# Substitutions in a nanobody designed against YqjI

YqjI is a bacterial transcriptional regulator, and the sequence used here may represent a single domain of it.

Target sequence: MISKDLIAASSRPLILSLLSKKESYGYEIIKNIQELSDSNIIWKDGMLYPVLKKLCENGLVESEWKTIDGRKRKYYKITALGLEALRTEKSQWKIVNTTLNNIWGCSLCSD

Starting nanobody (VHH): QVQLVESGGGSVQAGGSLRLSCAASGVTFSDYNMGWFRQAPGKQREFVAAILATGGKTYYADSVKGRFTITRDNAKNTMYLQMDSLKPEDTAVYYCNAAKDIINFPDGGYWGQGTQVTVSS

Co-folded model of the target and the binder:
């Protein structure tokens, strides 16, 4: 399980990264993040939907109601501005990861 | 002191055109990403268009693509929104925003006070 602060800091790049591959709806986003993280990241509705709402308000994501197999769901897709923001966010996460790895030195050091 | 002042709002019939201006003072304008947002009564604020500081790249909400054009004139510290083929759904208060950081855009930036656009059928 990952701390609240790290979940909050990572939620935007995780959501934008998923949506950069395929448009999706809320339950599918939660499920995919849980699967990709081997259940180390488990989002609840109360965490996901406020972030999606803000991404939509800011123009990084757009939503559309779609009916598939008789089910009406709100699908989210990343915008061109969202892709630009994602490129910047990836660069920043790379800087943080590289800095940590330099300080840690040997990441395979056994316990 | 940073100020953003919108102008050019008004009433127009559907199919008409308006040009909004956002004049900035108290900032190094060329360093700022600029954008237009709008809010209709009882609705969430929504993104309309943005123009980046670096390279002047532009972005548009799907609902306005092909009808609206965002530009900037760094010599005049002014951003513009040309709005063509206006629809009643475009009726809103339009706000300009200036922010240095695209990741946090429009948060942590400066906002104008807004200008009303009304499109009647």
């Amino acid at each position: 399980m990952i701390s609240k602060d790290l979940i909050a800091a990572s939620s935007r790049p995780l959501i934008l990264s998923l949506l950069s591959k395929k448009e999706s709806y809320g339950y599918e986003i939660i499920k995919n993040i849980q699967e990709l993280s081997d259940s180390n990241i488990i989002w609840k509705d109360g965490m996901l939907y406020p972030v999606l709402k803000k991404l939509c308000e800011n123009g990084l994501v757009e939503s559309e109601w779609k009916t598939i197999d008789g089910r009406k769901r709100k699908y989210y897709k990343i915008t061109a501005l969202g892709l630009e923001a994602l490129r910047t966010e990836k660069s920043q996460w790379k800087i943080v990861n590289t800095t940590l790895n330099n300080i840690w030195g040997c990441s395979l050091c056994s316990d | 002191q940073v100020q953003l002042v919108e102008s050019g709002g008004g009433s127009v019939q559907a199919g008409g055109s308006l040009r909004l201006s956002c004049a900035a003072s108290g900032v190094t304008f060329s360093d700022y990403n600029m954008g237009w947002f709008r809010q209709a009564p009882g609705k969430q604020r929504e993104f309309v268009a943005a123009i980046l500081a670096t390279g002047g790249k532009t972005y548009y909400a799907d609902s306005v693509k092909g009808r609206f054009t965002i530009t900037r004139d760094n010599a005049k510290n002014t951003m513009y929104l040309q709005m063509d083929s206006l629809k009643p759904e475009d009726t809103a208060v339009y706000y300009c925003n200036a922010a240095k950081d695209i990741i946090n855009f429009p948060d942590g930036g400066y906002w104008g006070q807004g200008t009303q656009v009304t499109v009647s059928s």

The site on the target was mostly helical. One stretch carried Lys53, Lys54, Glu57 and Asn58, and another ran from Ala80 to Gln92, with the nonpolar Leu81 and Ala85 among polar and charged neighbours. The starting nanobody met the first stretch with its framework and CDR3, and the second mainly with CDR2 and CDR3. Residues are numbered sequentially along each chain, not by an antibody scheme.

All structures and outcomes described here were computed from models of the complex, not measured. Each variant was made by substituting nanobody residues in the parent sequence, meaning the best design up to that point, and was compared with it.

## 1. N33W + I103L

With N33W + I103L, the modelled interface improved. Asn33 in CDR1 had made no steady contact, whereas the large tryptophan ring reached the target's Leu81 and Glu84, although the nanobody's Leu52 lost its hold on Glu84. In CDR3, Leu103 kept isoleucine's contacts with the target's Thr88 and Glu89 and exchanged Gln92 for Ala85. Better coverage of nonpolar surface may explain the gain, but the two contributions could not be separated. This variant became the parent sequence.

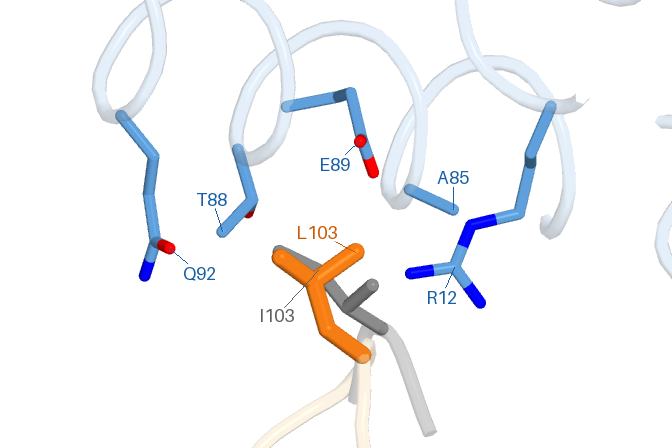
I103L near the target's Ala85, Thr88, Glu89 and Gln92, with the old side chain gray, the new one orange and target residues blue. In every panel, a dashed line is a polar contact in that particular model; the description keeps to bonds found in a majority of the models.

## 2. A50V + I102K + L103E + F105G

A50V + I102K + L103E + F105G scored far below the parent sequence, and the complex could not be modelled with confidence. In the parent, Ile102 and Leu103 together covered the target's Leu81, Ala85, Thr88 and Glu89, while Ala50 and Phe105 grazed Leu81. Putting charges into that packing was plausibly costly, though no new contacts were available to confirm it.

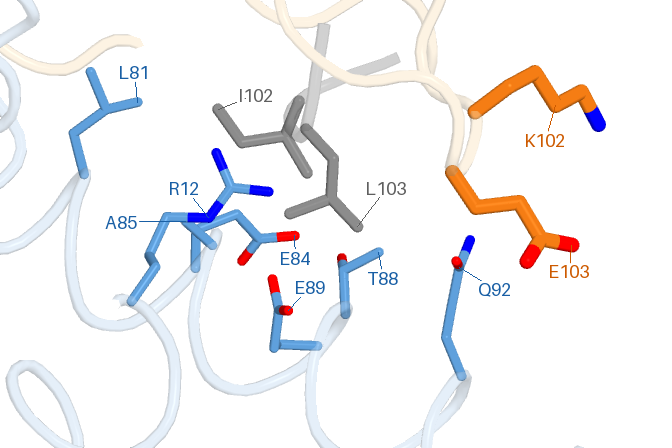
L103E and I102K laid onto the parent's pose, beside the target's Leu81, Ala85, Thr88 and Glu89.

## 3. P106G + D107E

Predicted affinity increased with P106G + D107E, both in CDR3. Glu107 kept aspartate's salt bridge to the target's Lys54, packed against that lysine and added a hydrogen bond to Asn58. Gly106 gave up most of proline's contact with Asn58, while the nanobody's Phe105 settled onto Leu81. The longer acid and more flexible backbone may have worked together. Both substitutions were carried forward.

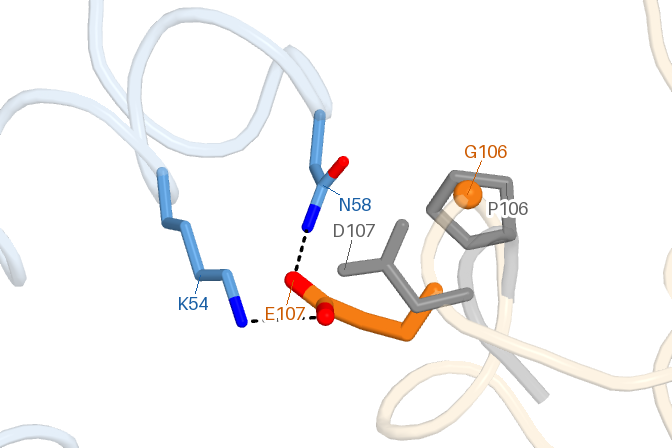
D107E and P106G with the target's Lys54 and Asn58.

## 4. D101R + I102V

D101R + I102V ranked lower and was dropped. Arg101 formed a salt bridge with the target's Glu89, where aspartate had made no steady contact, and Val102 traded Thr88 for Glu84. Elsewhere, the nanobody's Tyr59 lost its hydrogen bond to the target's Glu84, and framework Asp62 lost contacts with the target's Glu62. The new charge pair apparently did not make up for these disturbances.

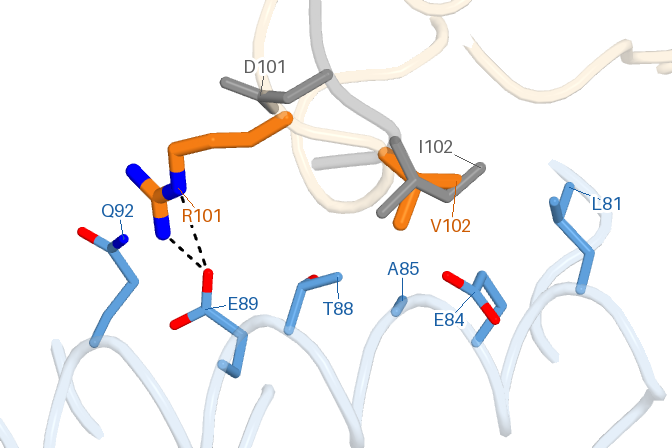
I102V and D101R beside the target's Leu81, Glu84, Ala85, Thr88 and Glu89.

## 5. Y59F + D101S + F105L + G106L

The modelled interface deteriorated sharply with Y59F + D101S + F105L + G106L. In CDR2, Phe59 still covered the target's Ala80, Leu81 and Glu84 but lacked tyrosine's hydroxyl for bonding to Glu84. Ser101 only brushed Thr88, Leu105 left Leu81, and Leu106 pressed against Asn58 and Leu60. The nanobody's Gln44, Asp62 and Leu103 each lost a contact, while Glu107 gained a salt bridge to the target's Arg12, suggesting a wider shift.

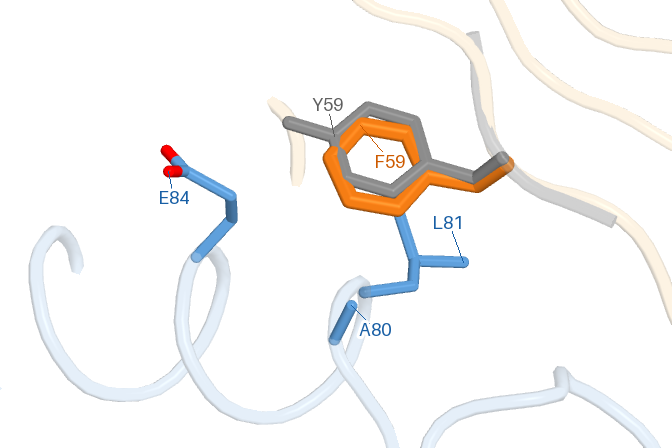
Y59F with the target's Ala80, Leu81 and Glu84.

## 6. D101S + F105L

On their own, D101S + F105L left the ranking about the same, and the parent sequence stayed. Ser101 again brushed the target's Thr88, and Leu105 exchanged phenylalanine's packing on Leu81 for a faint contact with Asn58. Since this pair was tolerated, the previous decline probably involved Y59F, G106L or both.

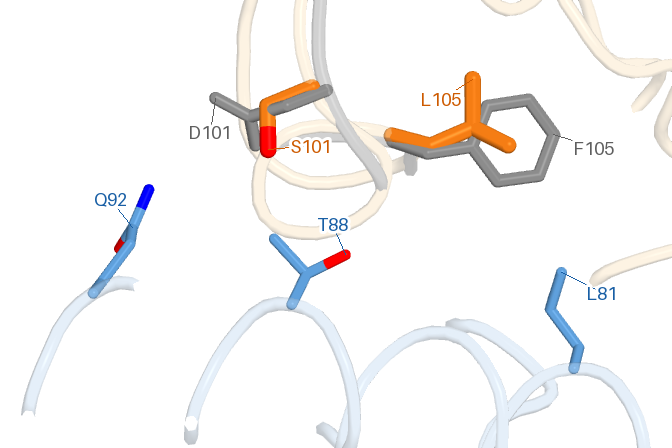
F105L and D101S near the target's Leu81, Thr88 and Gln92.

## 7. D101S + I102V

D101S + I102V also scored level with the parent sequence. Valine, one carbon smaller than isoleucine, held the target's Leu81 and Ala85 but lost Thr88, which Ser101 touched lightly. The tolerance of valine here pointed to Arg101 as the likelier liability in variant 4.

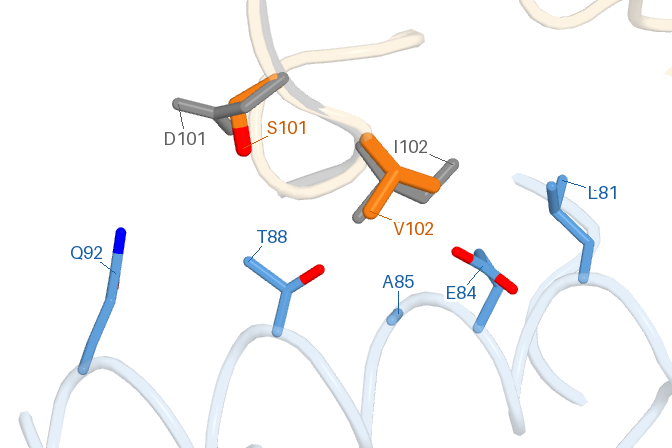
I102V and D101S beside the target's Leu81, Ala85, Thr88 and Gln92.

## 8. I102V + F105L

Predicted affinity was essentially unchanged by I102V + F105L. Val102 lay against the target's Leu81, Glu84 and Ala85 without reaching Thr88. Leu105 again withdrew from Leu81, and the nanobody's Tyr59 stopped packing against Glu84. Both substituted positions seemed to accept a somewhat smaller hydrophobic side chain.

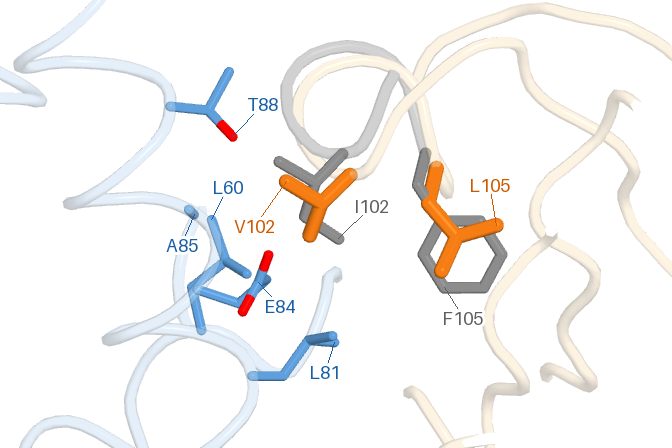
I102V and F105L with the target's Leu60, Leu81, Glu84, Ala85 and Thr88.

## 9. K57S + F105L

K57S + F105L ranked neither higher nor lower. Serine removed the salt bridge between Lys57 in CDR2 and the target's Glu84, and Leu105 moved off Leu81 as before. That bridge apparently contributed little, as often happens when water competes for both charges.

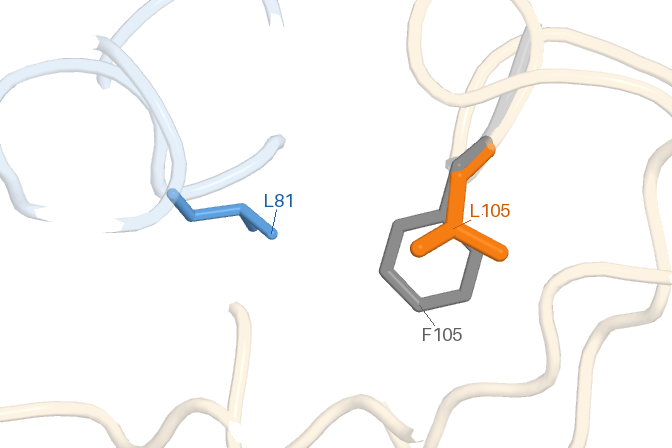
F105L near the target's Leu81.

## 10. I102V + L103Y + F105Y + G106K

I102V + L103Y + F105Y + G106K was predicted to diminish binding greatly. Tyr103 made new hydrogen bonds to the target's Ala85 and Glu89 and reached Leu60, but lost leucine's packing on Thr88 and backbone hydrogen bond to Arg12. Val102 also lost Thr88, Tyr105 moved from Leu81 to Lys54, and Lys106 grazed that like-charged lysine. The nanobody's Trp33, Phe47 and Asp62 all lost contacts. Larger CDR3 side chains may have displaced the rest of the interface.

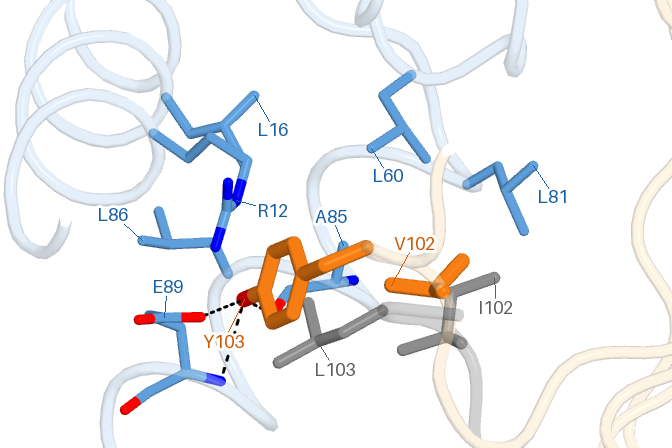
L103Y and I102V among the target's Arg12, Leu60, Leu81, Ala85 and Glu89.

## 11. W33L + Y59L

Predicted affinity decreased steeply with W33L + Y59L. Leu33 made no steady contact, whereas tryptophan had covered the target's Leu81 and Glu84. Leu59 kept Ala80 and Leu81 but lost both packing and hydrogen bonding with Glu84. Leucine stayed hydrophobic yet seemed to lack the reach of the aromatic rings, and either loss or both could have mattered.

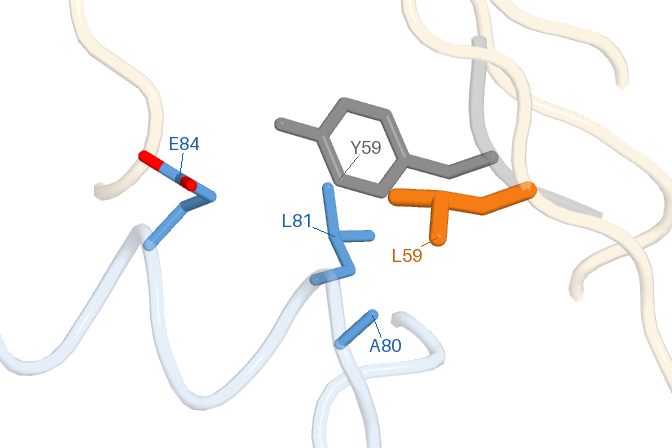
Y59L with the target's Ala80, Leu81 and Glu84.

## 12. K57D + L103M

K57D + L103M scored below the parent sequence. Asp57 lost lysine's salt bridge to the target's Glu84. Met103 kept its packing on the target's Arg12, Thr88 and Glu89 but lost Ala85 and the backbone hydrogen bond to Arg12. Because serine had been tolerated at 57, the new negative charge or a poorer methionine fit was a likelier cause than the missing bridge.

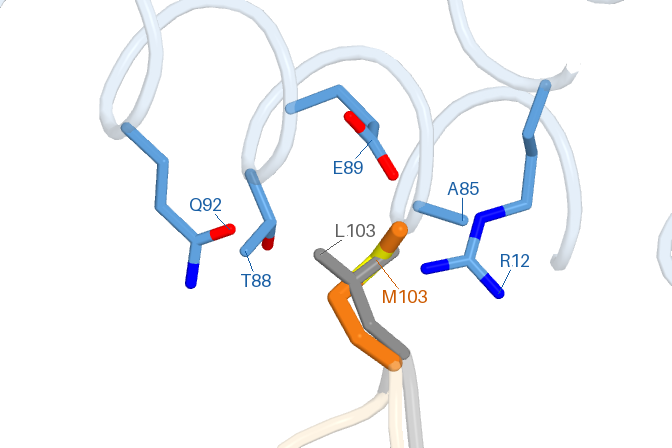
L103M beside the target's Arg12, Ala85, Thr88 and Glu89.

## 13. Y59R + F105S

Y59R + F105S ranked far lower, and no reliable arrangement of the complex emerged. Tyr59 had covered the target's Ala80, Leu81 and Glu84, and Phe105 had also rested on Leu81. Arginine could in principle pair with Glu84, but replacing both rings with polar side chains probably removed too much nonpolar contact.

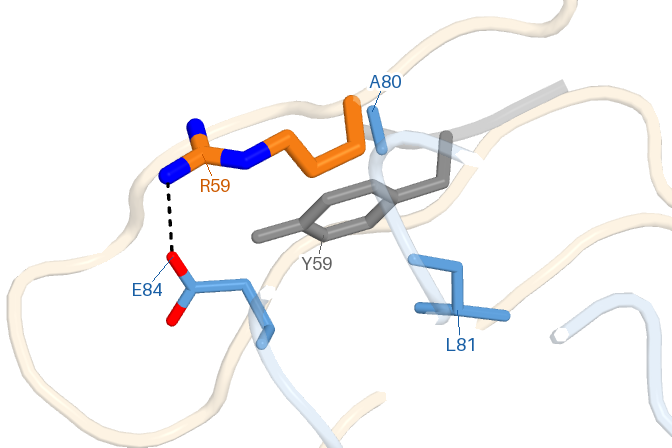
Y59R with the target's Ala80, Leu81 and Glu84.

## 14. L52N + A53K + N104D + F105L

L52N + A53K + N104D + F105L was predicted to boost binding and became the parent sequence. Positions 52 and 53 in CDR2 and 104 in CDR3 made no steady target contact before or after, and Leu105 again left the target's Leu81 to graze Asn58.

The gains appeared elsewhere on the nanobody: Ala50 packed against the target's Leu81, Ile102 reached Glu84, and Asp101 hydrogen-bonded to Gln92. Meanwhile Trp33 lost Leu81, and Tyr59 lost its hydrogen bond to Glu84, which was evidently dispensable here. F105L had been in several neutral variants, so the other substitutions may have helped reposition the loops, but the contacts did not reveal how.

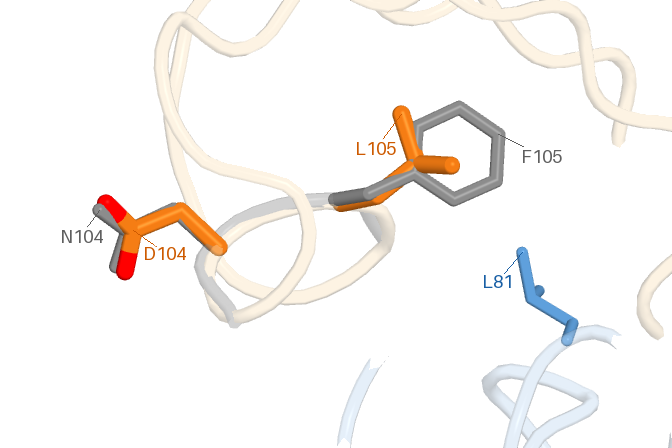
F105L and N104D near the target's Leu81.

## 15. I102L + L105P

With I102L + L105P, the modelled interface deteriorated markedly. Leu102 kept the target's Leu81, Glu84 and Ala85 but lost Thr88. Pro105 sat more firmly against the target's Asn58, while the nanobody's Glu107 lost its packing and hydrogen bond there. New hydrogen bonds from the nanobody's Gln44 and Leu103 did not compensate. Valine at 102 had lost Thr88 without penalty, so proline's rigid backbone or leucine's different branching was the more plausible cause.

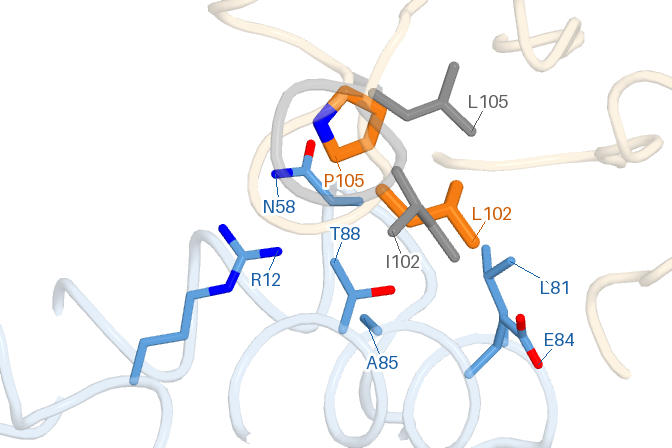
I102L and L105P with the target's Asn58, Leu81, Glu84, Ala85 and Thr88.

## 16. D31N + T54S

D31N + T54S made no appreciable difference to the ranking. Neither position 31 in CDR1 nor position 54 in CDR2 contacted the target steadily, before or after, which fitted the neutral result of these conservative changes.

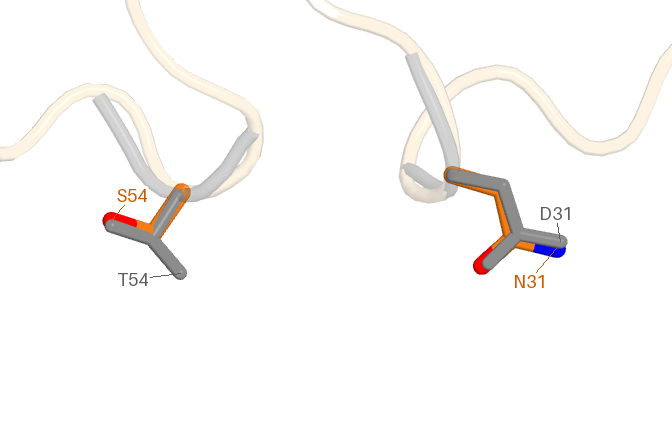
D31N and T54S, with no target residue close enough to be drawn.

## 17. I102V + G108S

I102V + G108S scored on a par with the parent sequence and was not adopted. Val102 preserved isoleucine's contacts with the target's Leu81, Glu84, Ala85 and Thr88, while position 108 remained without a steady contact. Valine, branched next to the backbone like isoleucine, again appeared an adequate replacement.

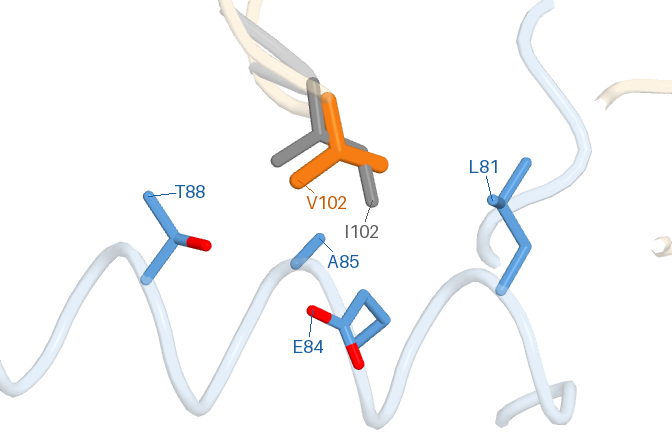
I102V with the target's Leu81, Glu84, Ala85 and Thr88.

## 18. Y59W + D101W + L103Y + L105T

Y59W + D101W + L103Y + L105T ranked far lower, and its placement on the target was uncertain. In the parent, Tyr59 covered the target's Ala80, Leu81 and Glu84, Asp101 bonded to Gln92, Leu103 lay among Arg12, Ala85, Thr88 and Glu89, and Leu105 skimmed Asn58. Three larger aromatic side chains may have crowded the site, though no single substitution could be blamed.

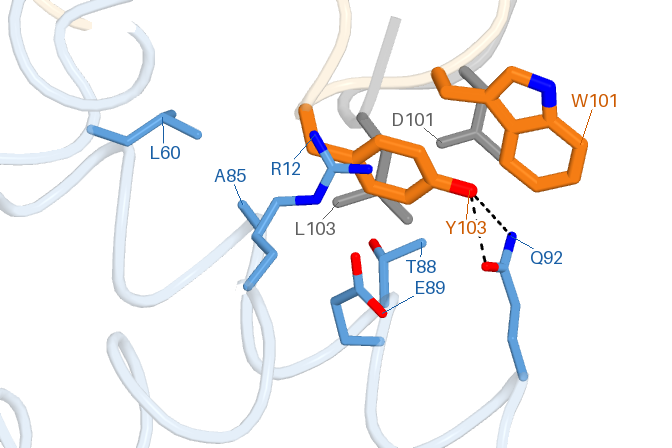
L103Y and D101W near the target's Arg12, Ala85, Thr88, Glu89 and Gln92.

## The resulting design

Variant 14 was the best overall. It ranked far higher than the starting nanobody, had a confidently predicted interface, and carried N33W + L52N + A53K + I103L + N104D + F105L + P106G + D107E.

Final sequence: QVQLVESGGGSVQAGGSLRLSCAASGVTFSDYWMGWFRQAPGKQREFVAAINKTGGKTYYADSVKGRFTITRDNAKNTMYLQMDSLKPEDTAVYYCNAAKDILDLGEGGYWGQGTQVTVSS

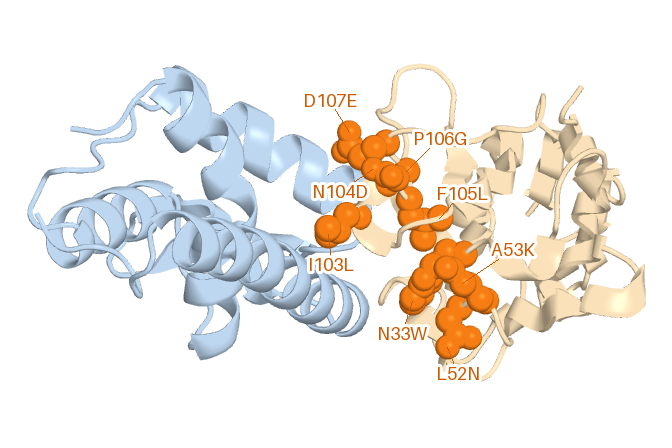
The whole final complex, with the target pale blue, the nanobody pale orange and side chains that differ from the start shown as orange spheres.

## What the predictions favor against YqjI

The predictions favor nonpolar packing along the target's helix from Ala80 to Glu89. On the nanobody, that means tryptophan at 33 against the target's Glu84, tyrosine at 59 over Ala80, Leu81 and Glu84, isoleucine or valine at 102 over Leu81 and Ala85, and leucine at 103 among Arg12, Ala85, Thr88 and Glu89. Position 105 accepts phenylalanine or leucine.

At the other helix, they favor glutamate at 107 to engage the target's Lys54 and Asn58, with glycine before it at 106. The framework, never varied, supplies further support: Phe37 and Phe47 meet the target's Asn58, Gln44 meets Glu57, and Asp62 pairs with Lys77.

Most substitutions were tested in groups, so the warnings are inferences. The models disfavor charges at 102 and 103, replacements for Tyr59, large side chains at 101 and 106, tyrosine at 103 and proline at 105. An added salt bridge or hydrogen bond was not enough to raise predicted affinity when established contacts were lost elsewhere.